Replacements in a nanobody against a Desulfosporosinus gp18 domain protein

Target sequence: MKIIPLTSAPYQSLTTTIPVDGKNLKLKLGISYNSAANYWTMSITDPSTSNLILDNIPLLTGGYPAADLLGQFKYLGLGSATIVNVGNSVMDSPDSTNLGTDFLLAWGDTIG

Starting nanobody: EVQLVESGGGLVQAGGSLRLSCVASGIILGLRPMAWYRQPPGNERDWVATIGLKKILYADSVKGRFTVSRDNAKNTLYLQMNSLEPEDTATYYCWDLRSRIWGQGTLVTVSS

Backbone model:
């Protein structure tokens, strides 16, 4: 499992390598804040081809059971990802100020 | 200004234990998520553990062997490292998630 280093910048992009299921995936992640709906979204792009793999993945916490942001996309072999509340917020998801501090994106091996 | 000072690193044989300390100034450590990272020689910094306000998270490679804790009266973060392996050899850093400040690091060398 790896913590993806995000900030609360309303648009951000990073390329990172994630160990998933015994291999290293190199992915370009686009992170943006939807101020009208008050939640964050993520896109996943293959950095070698610039092909978009997934778009509009909402960054929501898991309640019970913990939500796998990629759960319906297991056929893509991207592993599993979750938003974890490590702060004191009572919200189910990061607001515009606390992504990367109180709410962390965790990514790892495929669950299930 | 925020300062984080790590200590407690050293040379230890495989199977041994060390306790690292990170003394903070300029912040109240108990009011915010804190993390430990490590940088093996010639490699990138890797996430080790995060101590949040509600949750504690560990990298899979250290889970069950390492314990993160804090002493709020001393404004100090700890990393108890048990069952050390040569792969744990790295410079260990504490990290304040909100200010994005690193400490200067403390070297841990595990000999076989």
């Amino acid at each position: 499992m790896k913590i993806i280093p995000l900030t609360s910048a309303p648009y951000q992009s990073l390329t990172t390598t994630i160990p998933v299921d015994g291999k290293n995936l190199k992915l370009k992640l686009g992170i943006s804040y939807n101020s009208a709906a008050n939640y964050w979204t993520m896109s996943i792009t293959d950095p070698s081809t610039s092909n978009l793999i997934l778009d509009n993945i909402p960054l929501l916490t898991g309640g019970y059971p913990a939500a796998d942001l990629l759960g319906q996309f297991k056929y893509l072999g991207l592993g599993s990802a979750t938003i974890v509340n490590v702060g004191n917020s009572v919200m189910d998801s990061p607001d515009s100020t606390n992504l990367g501090t109180d709410f962390l994106l965790a990514w790892g091996d495929t669950i299930g | 200004e925020v300062q984080l000072v790590e200590s407690g690193g050293g040379l230890v044989q495989a199977g041994g234990s060390l306790r690292l300390s990170c003394v903070a100034s300029g912040i109240i450590l108990g009011l915010r998520p804190m993390a430990w990272y490590r940088q093996p020689p010639g490699n990138e910094r890797d996430w080790v553990a995060t101590i949040g306000l509600k949750k504690i998270l560990y990298a899979d490679s250290v889970k069950g062997r390492f314990t993160v804790s804090r002493d709020n009266a001393k404004n100090t973060l700890y990393l108890q490292m048990n069952s050390l392996e040569p792969e744990d050899t790295a410079t260990y850093y504490c990290w304040d998630l909100r200010s994005r400040i690193w400490g200067q690091g403390t070297l841990v060398t595990v000999s076989s």

The target was a cyanophage baseplate Pam3 plug gp18 domain-containing protein from Desulfosporosinus. The site comprised its N-terminal segment, the Val84 to Asn88 stretch, and Gly100 to Leu104. Numbering is sequential along each chain, not by an antibody scheme. All structures and binding effects here were computed, not measured.

At the start, the binder's CDR2 residue Leu53 shared a backbone hydrogen bond with target Val86, which binder Pro33 and Leu57 also touched. In CDR3, Leu97 lay against target Thr101 and Leu104, and Arg98 formed a salt bridge with target Asp102. Framework Trp47 covered target Met1 and Ile3. Each mutant was made from, and compared with, the best design so far, called the reference.

Pro33→Tyr + Lys55→Arg moved predicted binding sharply downward. Pro33, in CDR1, had rested on target Val86, while Lys55, in CDR2, had only grazed target Val84 and Asn85. The mutant could not be placed reliably on the target, so no new contacts were available to explain the loss.

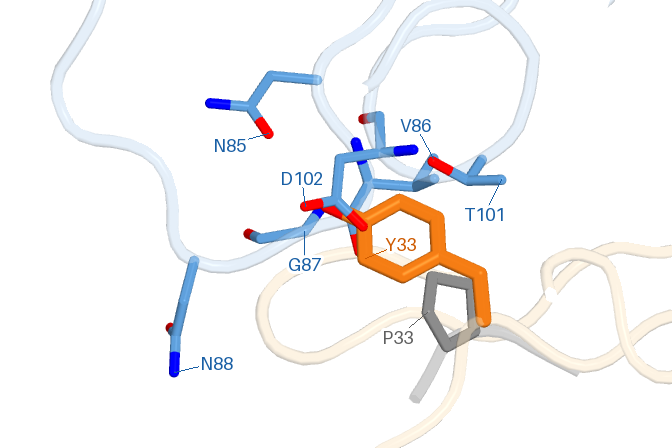
Pro33→Tyr overlaid on the earlier pose near target Val86, Thr101 and Asp102, with the old side chain gray, the new one orange and target residues blue. Each close-up shows one of several predicted models, with close polar atoms joined by dashes; the text follows the consensus of the predictions, so the two can differ.

Leu97→Gly + Arg100→Gly yielded a tighter predicted binder, which became the reference. CDR3 gave up the leucine's packing on target Thr101 and Leu104 and the arginine's hydrogen bond to the target Leu6 backbone, leaving only light contacts. Binder Asp60 also lost its bond to target Met1. In exchange, framework Tyr37 bonded to the backbone of target Ile3 and met Pro5, and binder Pro33 reached target Thr101. Removing bulk from CDR3 may have let the surrounding surface seat better.

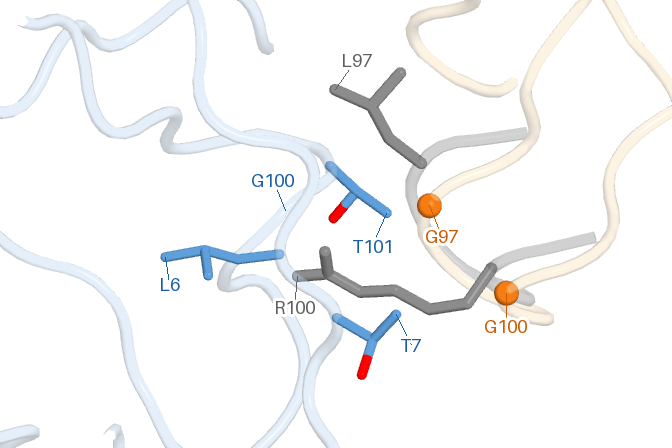
Leu97→Gly + Arg100→Gly near target Leu6, Thr7, Gly100 and Thr101, with the old binder overlaid on the new pose.

The predicted effect of Leu53→Gly + Leu57→Lys was a large reduction in binding. These CDR2 leucines had covered the target loop, Leu53 at Gly87 and Asn88 and Leu57 at Val86. No dependable pose emerged. Removing one side chain and charging the other plausibly stripped the loop of its nonpolar cover.

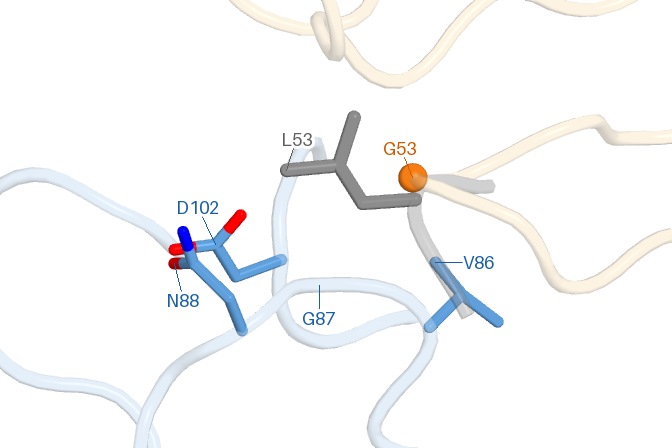
Leu53→Gly overlaid on the earlier pose, beside target Val86, Gly87, Asn88 and Asp102.

Modelled affinity after Thr50→Lys + Trp95→Phe was much reduced. Thr50 in CDR2 had contacted target Leu104, and Trp95 in CDR3 had lain against target Pro5 and Thr7. The mutant's placement was uncertain. A long, charged lysine may have suited the leucine poorly, but its effect could not be separated from that of the smaller ring.

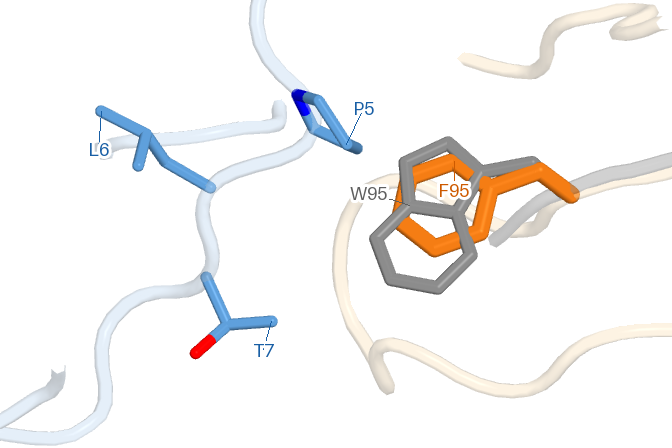
Trp95→Phe overlaid on the earlier pose, beside target Pro5, Leu6 and Thr7.

According to the prediction, the Pro33→Lys + Lys54→Asn mutant bound far worse than the reference. Pro33 had spanned target Val86 and Thr101, and Lys54 in CDR2 had leaned on target Asn88. With no trustworthy pose, it was only an inference that a flexible, charged chain could not stand in for the compact proline.

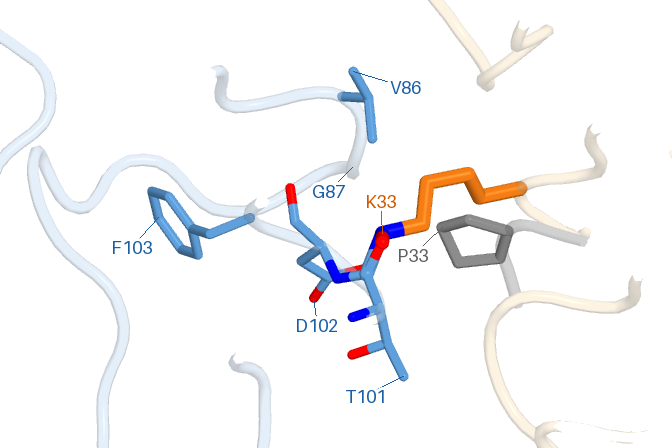
Pro33→Lys with target Val86, Gly87, Thr101, Asp102 and Phe103.

Gly52→Val + Leu53→Gln sent computed binding far down against the reference. Gly52 had just brushed target Val86, beside the backbone bond made by binder Leu53. Again the binder found no convincing position. Valine may have crowded that backbone pairing, or glutamine may have covered the loop less well.

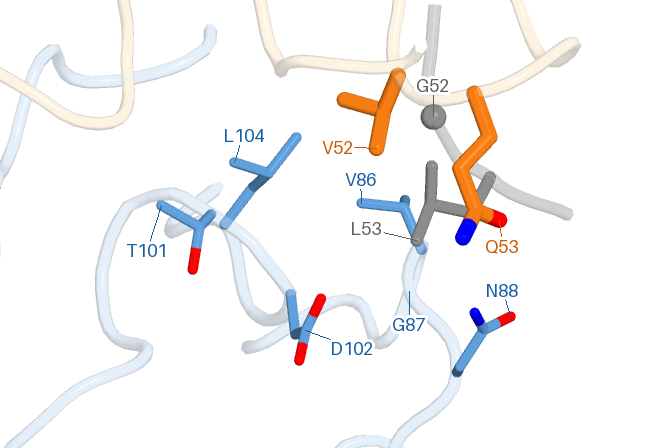
Gly52→Val + Leu53→Gln with target Val86 to Asn88, Thr101, Asp102 and Leu104.

For Lys55→Gly + Gly97→Leu, the predicted direction of binding was downward. Position 55 lost its hydrogen bond to the target Asn85 backbone and its contact with Val86. The restored leucine again met target Thr101 and Leu104, and the pose shifted. Binder Arg98 paired with target Asp102, and binder Asp60 bonded to target Met1 but approached the like-charged Asp109. Binder Tyr37 lost target Ile3 and Pro5, and Pro33 lost target Thr101, suggesting that bulk at 97 competed with those contacts.

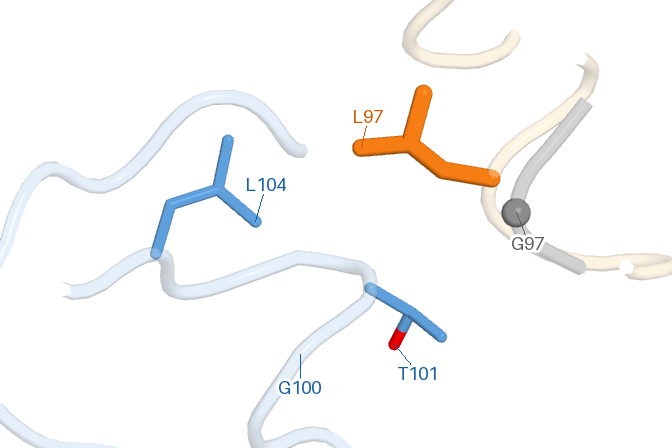
Gly97→Leu near target Gly100, Thr101 and Leu104, with the old binder overlaid on the new pose.

Leu29→Ser + Leu53→Ile yielded a much tighter predicted binder, and both replacements joined the two glycines in the reference. Position 29, in CDR1, made no lasting contact with the target before or after. Ile53 kept the leucine's backbone bond to target Val86 and its contacts with Gly87 and Asn88, while binder Lys55 lost its bond to target Asn85. The contacts did not explain the gain. Isoleucine's preference for an extended backbone might have steadied CDR2, or serine might have helped CDR1 indirectly.

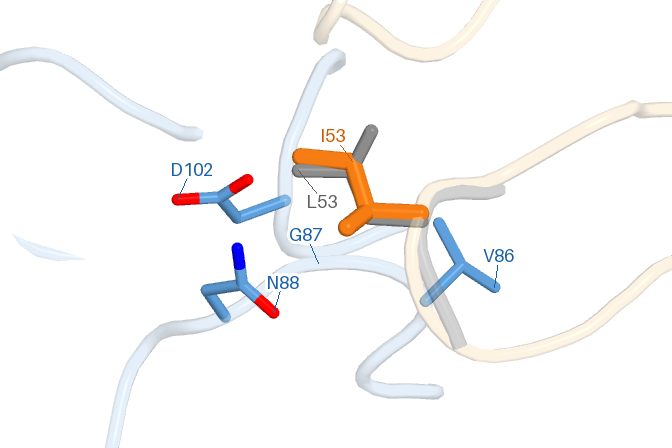
Leu53→Ile with target Val86, Gly87, Asn88 and Asp102.

The effect of Trp95→Val + Gly97→Tyr, judged against the new reference, was a large predicted reduction. Valine no longer reached target Pro5 and Thr7, while tyrosine pressed against target Thr101 and Leu104. The pose shifted, costing binder Tyr37 and Pro33 the same contacts as in the Leu97 mutant. This again pointed to bulk at 97, although losing the tryptophan's broad surface may also have mattered.

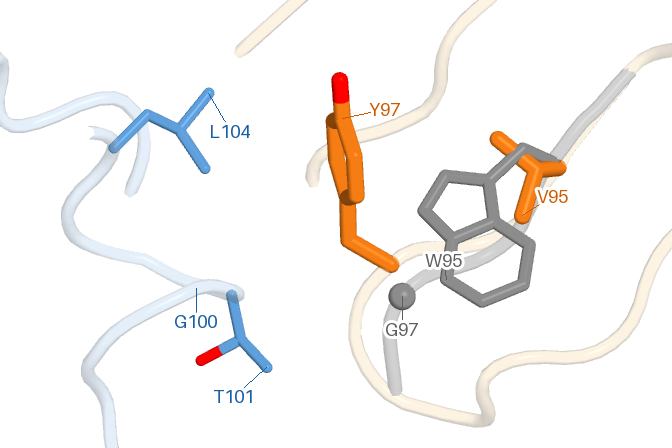
Trp95→Val + Gly97→Tyr near target Gly100, Thr101 and Leu104, with the old binder overlaid on the new pose.

Expected affinity after Leu57→Phe + Gly97→Asn was greatly reduced. Leu57 had sat against target Val86, and Gly97 had skimmed target Leu6, Thr7, Gly100 and Thr101. Both replacements added volume, so crowding was a possible cause, but the modelled complex was too uncertain to show it.

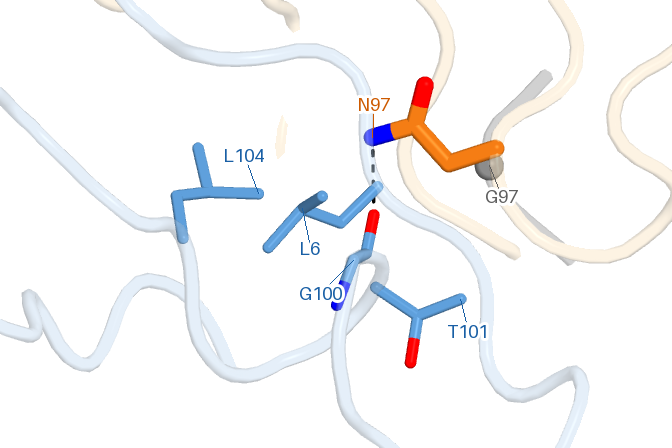
Gly97→Asn with target Leu6, Gly100, Thr101 and Leu104.

The Ile53→Val + Gly97→Ser mutant was predicted to bind far worse than the reference. Valine retained the contacts with target Val86, Gly87 and Asn88, and serine lightly touched target Gly100 and Thr101, though no longer Leu6 or Thr7. Binder Leu57 came away from target Val86. These modest differences did not readily account for so large a drop.

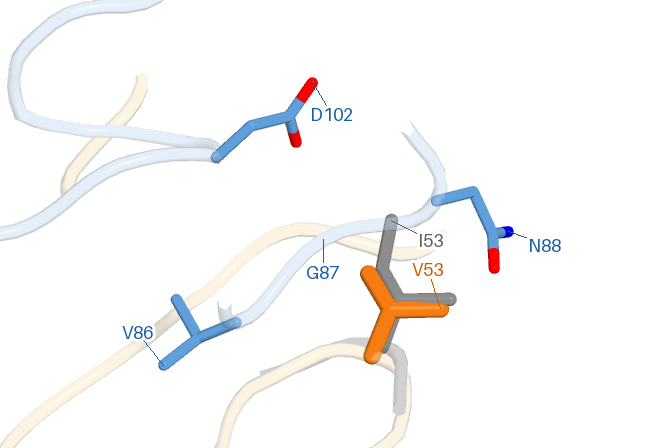
Ile53→Val with target Val86, Gly87, Asn88 and Asp102.

With Ile53→Ser + Arg98→Tyr on the binder, predicted binding was down. Serine kept the backbone bond to target Val86 but traded packing on Gly87 and Asn88 for hydrogen bonds to Asn88. Tyr98 met target Thr101 more fully than arginine had. The new hydrogen bonds, which must compete with water, may not have repaid the lost packing.

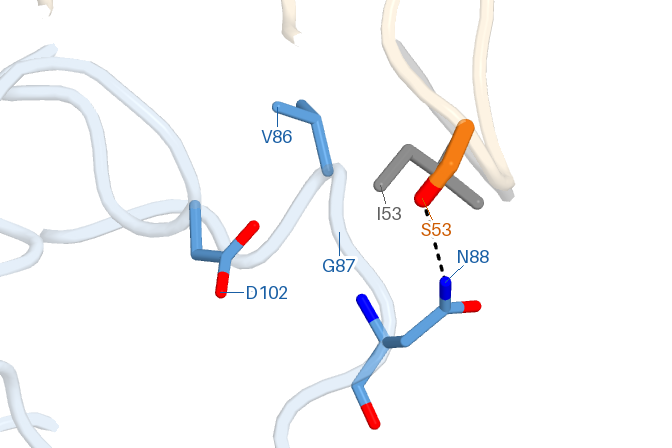
Ile53→Ser with target Val86, Gly87, Asn88 and Asp102.

Pro33→Tyr + Arg98→Thr moved computed binding downward. Tyr33 lay against target Thr101 and Asp102 and hydrogen-bonded to the aspartate, but lacked the proline's contact with Val86. Thr98, like the arginine, only grazed target Thr101. The exchange at 33 was the more visible change, suggesting that the added polar bond was a poor substitute for covering the valine.

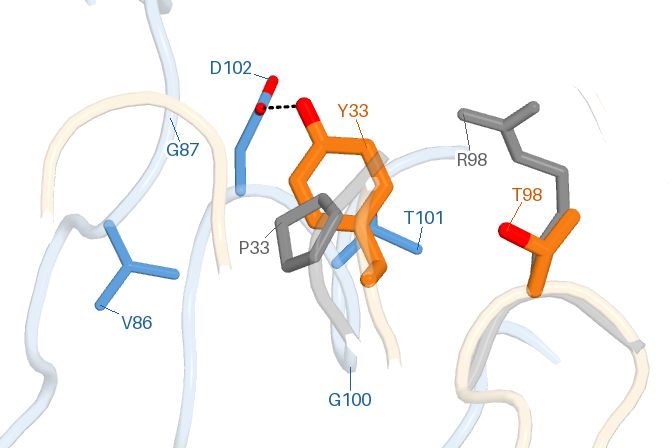
Pro33→Tyr + Arg98→Thr with target Val86, Gly87 and Gly100 to Asp102.

Ile53→Arg + Trp95→Phe yielded a binder predicted to be about equivalent to the reference, and was not carried forward. Arginine preserved the backbone bond and loop contacts at 53 and added a salt bridge to target Asp102. Phe95 held target Pro5 but not Thr7, and binder Pro33 lost target Val86. A gain at 53 may have offset these losses, or both replacements may have been nearly neutral.

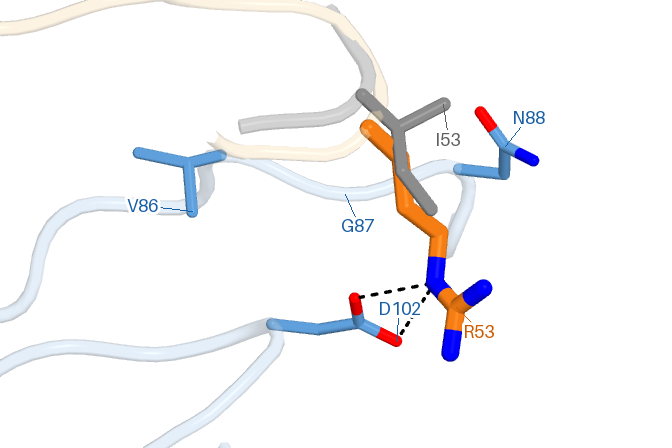
Ile53→Arg with target Val86, Gly87, Asn88 and Asp102.

The modelled effect of Thr50→Asn + Arg98→Phe was a large reduction in binding. Asn50 still touched target Leu104, Phe98 settled on target Thr101, and binder Trp95 gained target Leu6. However, Pro33 lost target Val86, and Ile53 lost target Gly87 and Asn88. The poorer cover of that loop probably outweighed the additions.

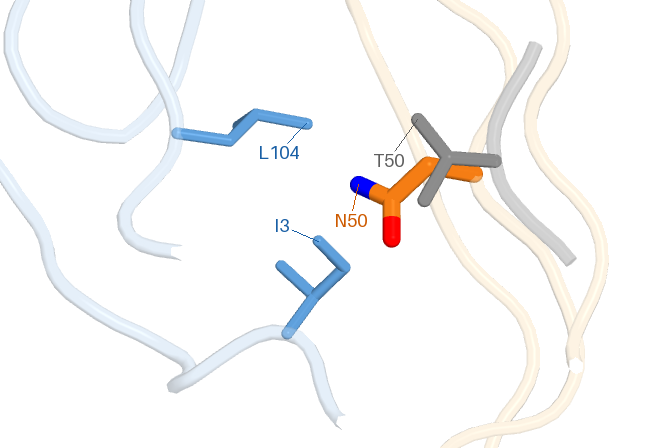
Thr50→Asn with target Ile3 and Leu104.

Predicted affinity after Pro33→Tyr + Gly97→Thr was sharply reduced. Tyr33 again exchanged target Val86 for a hydrogen bond to Asp102, and Thr97 bonded to the target Gly100 backbone. Binder Arg98 gained packing on target Thr101, while Ile53 slipped off target Gly87. Once more, new polar bonds appeared not to compensate for lost loop contacts.

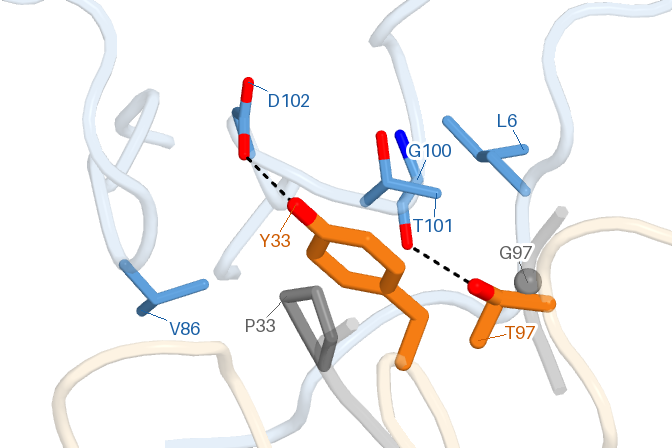
Pro33→Tyr + Gly97→Thr with target Leu6, Val86 and Gly100 to Asp102.

The best design overall carried Leu29→Ser + Leu53→Ile + Leu97→Gly + Arg100→Gly. It was predicted to bind far better than the start, with a confidently modelled interface.

Final sequence: EVQLVESGGGLVQAGGSLRLSCVASGIISGLRPMAWYRQPPGNERDWVATIGIKKILYADSVKGRFTVSRDNAKNTLYLQMNSLEPEDTATYYCWDGRSGIWGQGTLVTVSS

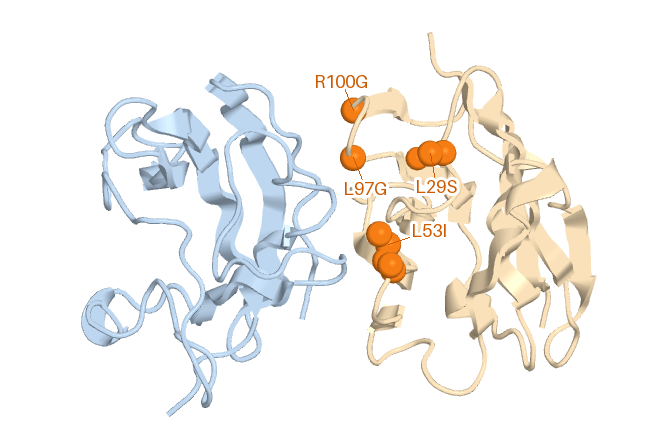
The whole final complex, with the target pale blue, the binder pale orange and side chains that differ from the start as orange spheres.

The predictions favored a binder that paired its backbone with target Val86 through positions 53 and 54, and surrounded that valine with Pro33, Lys55 and Leu57. Position 53 seemed to need a side chain that covered target Gly87 and Asn88, with isoleucine in the best design and arginine a possible alternative. The target's N-terminal segment was met by the binder's aromatic Tyr37, Trp47, Trp95 and Trp102. Small Thr50 contacted target Leu104, and framework Glu44 hydrogen-bonded to target Thr17, although no framework position was varied.

The predictions also favored glycine at binder position 97, introduced together with Gly100. They disfavored every mutant that restored a side chain at 97 or replaced Pro33, Thr50 or Leu57. Because all replacements came in pairs, these single-position preferences remained inferences. The broadest pattern to avoid was giving up close packing around the target's Val86 loop in return for extra hydrogen bonds.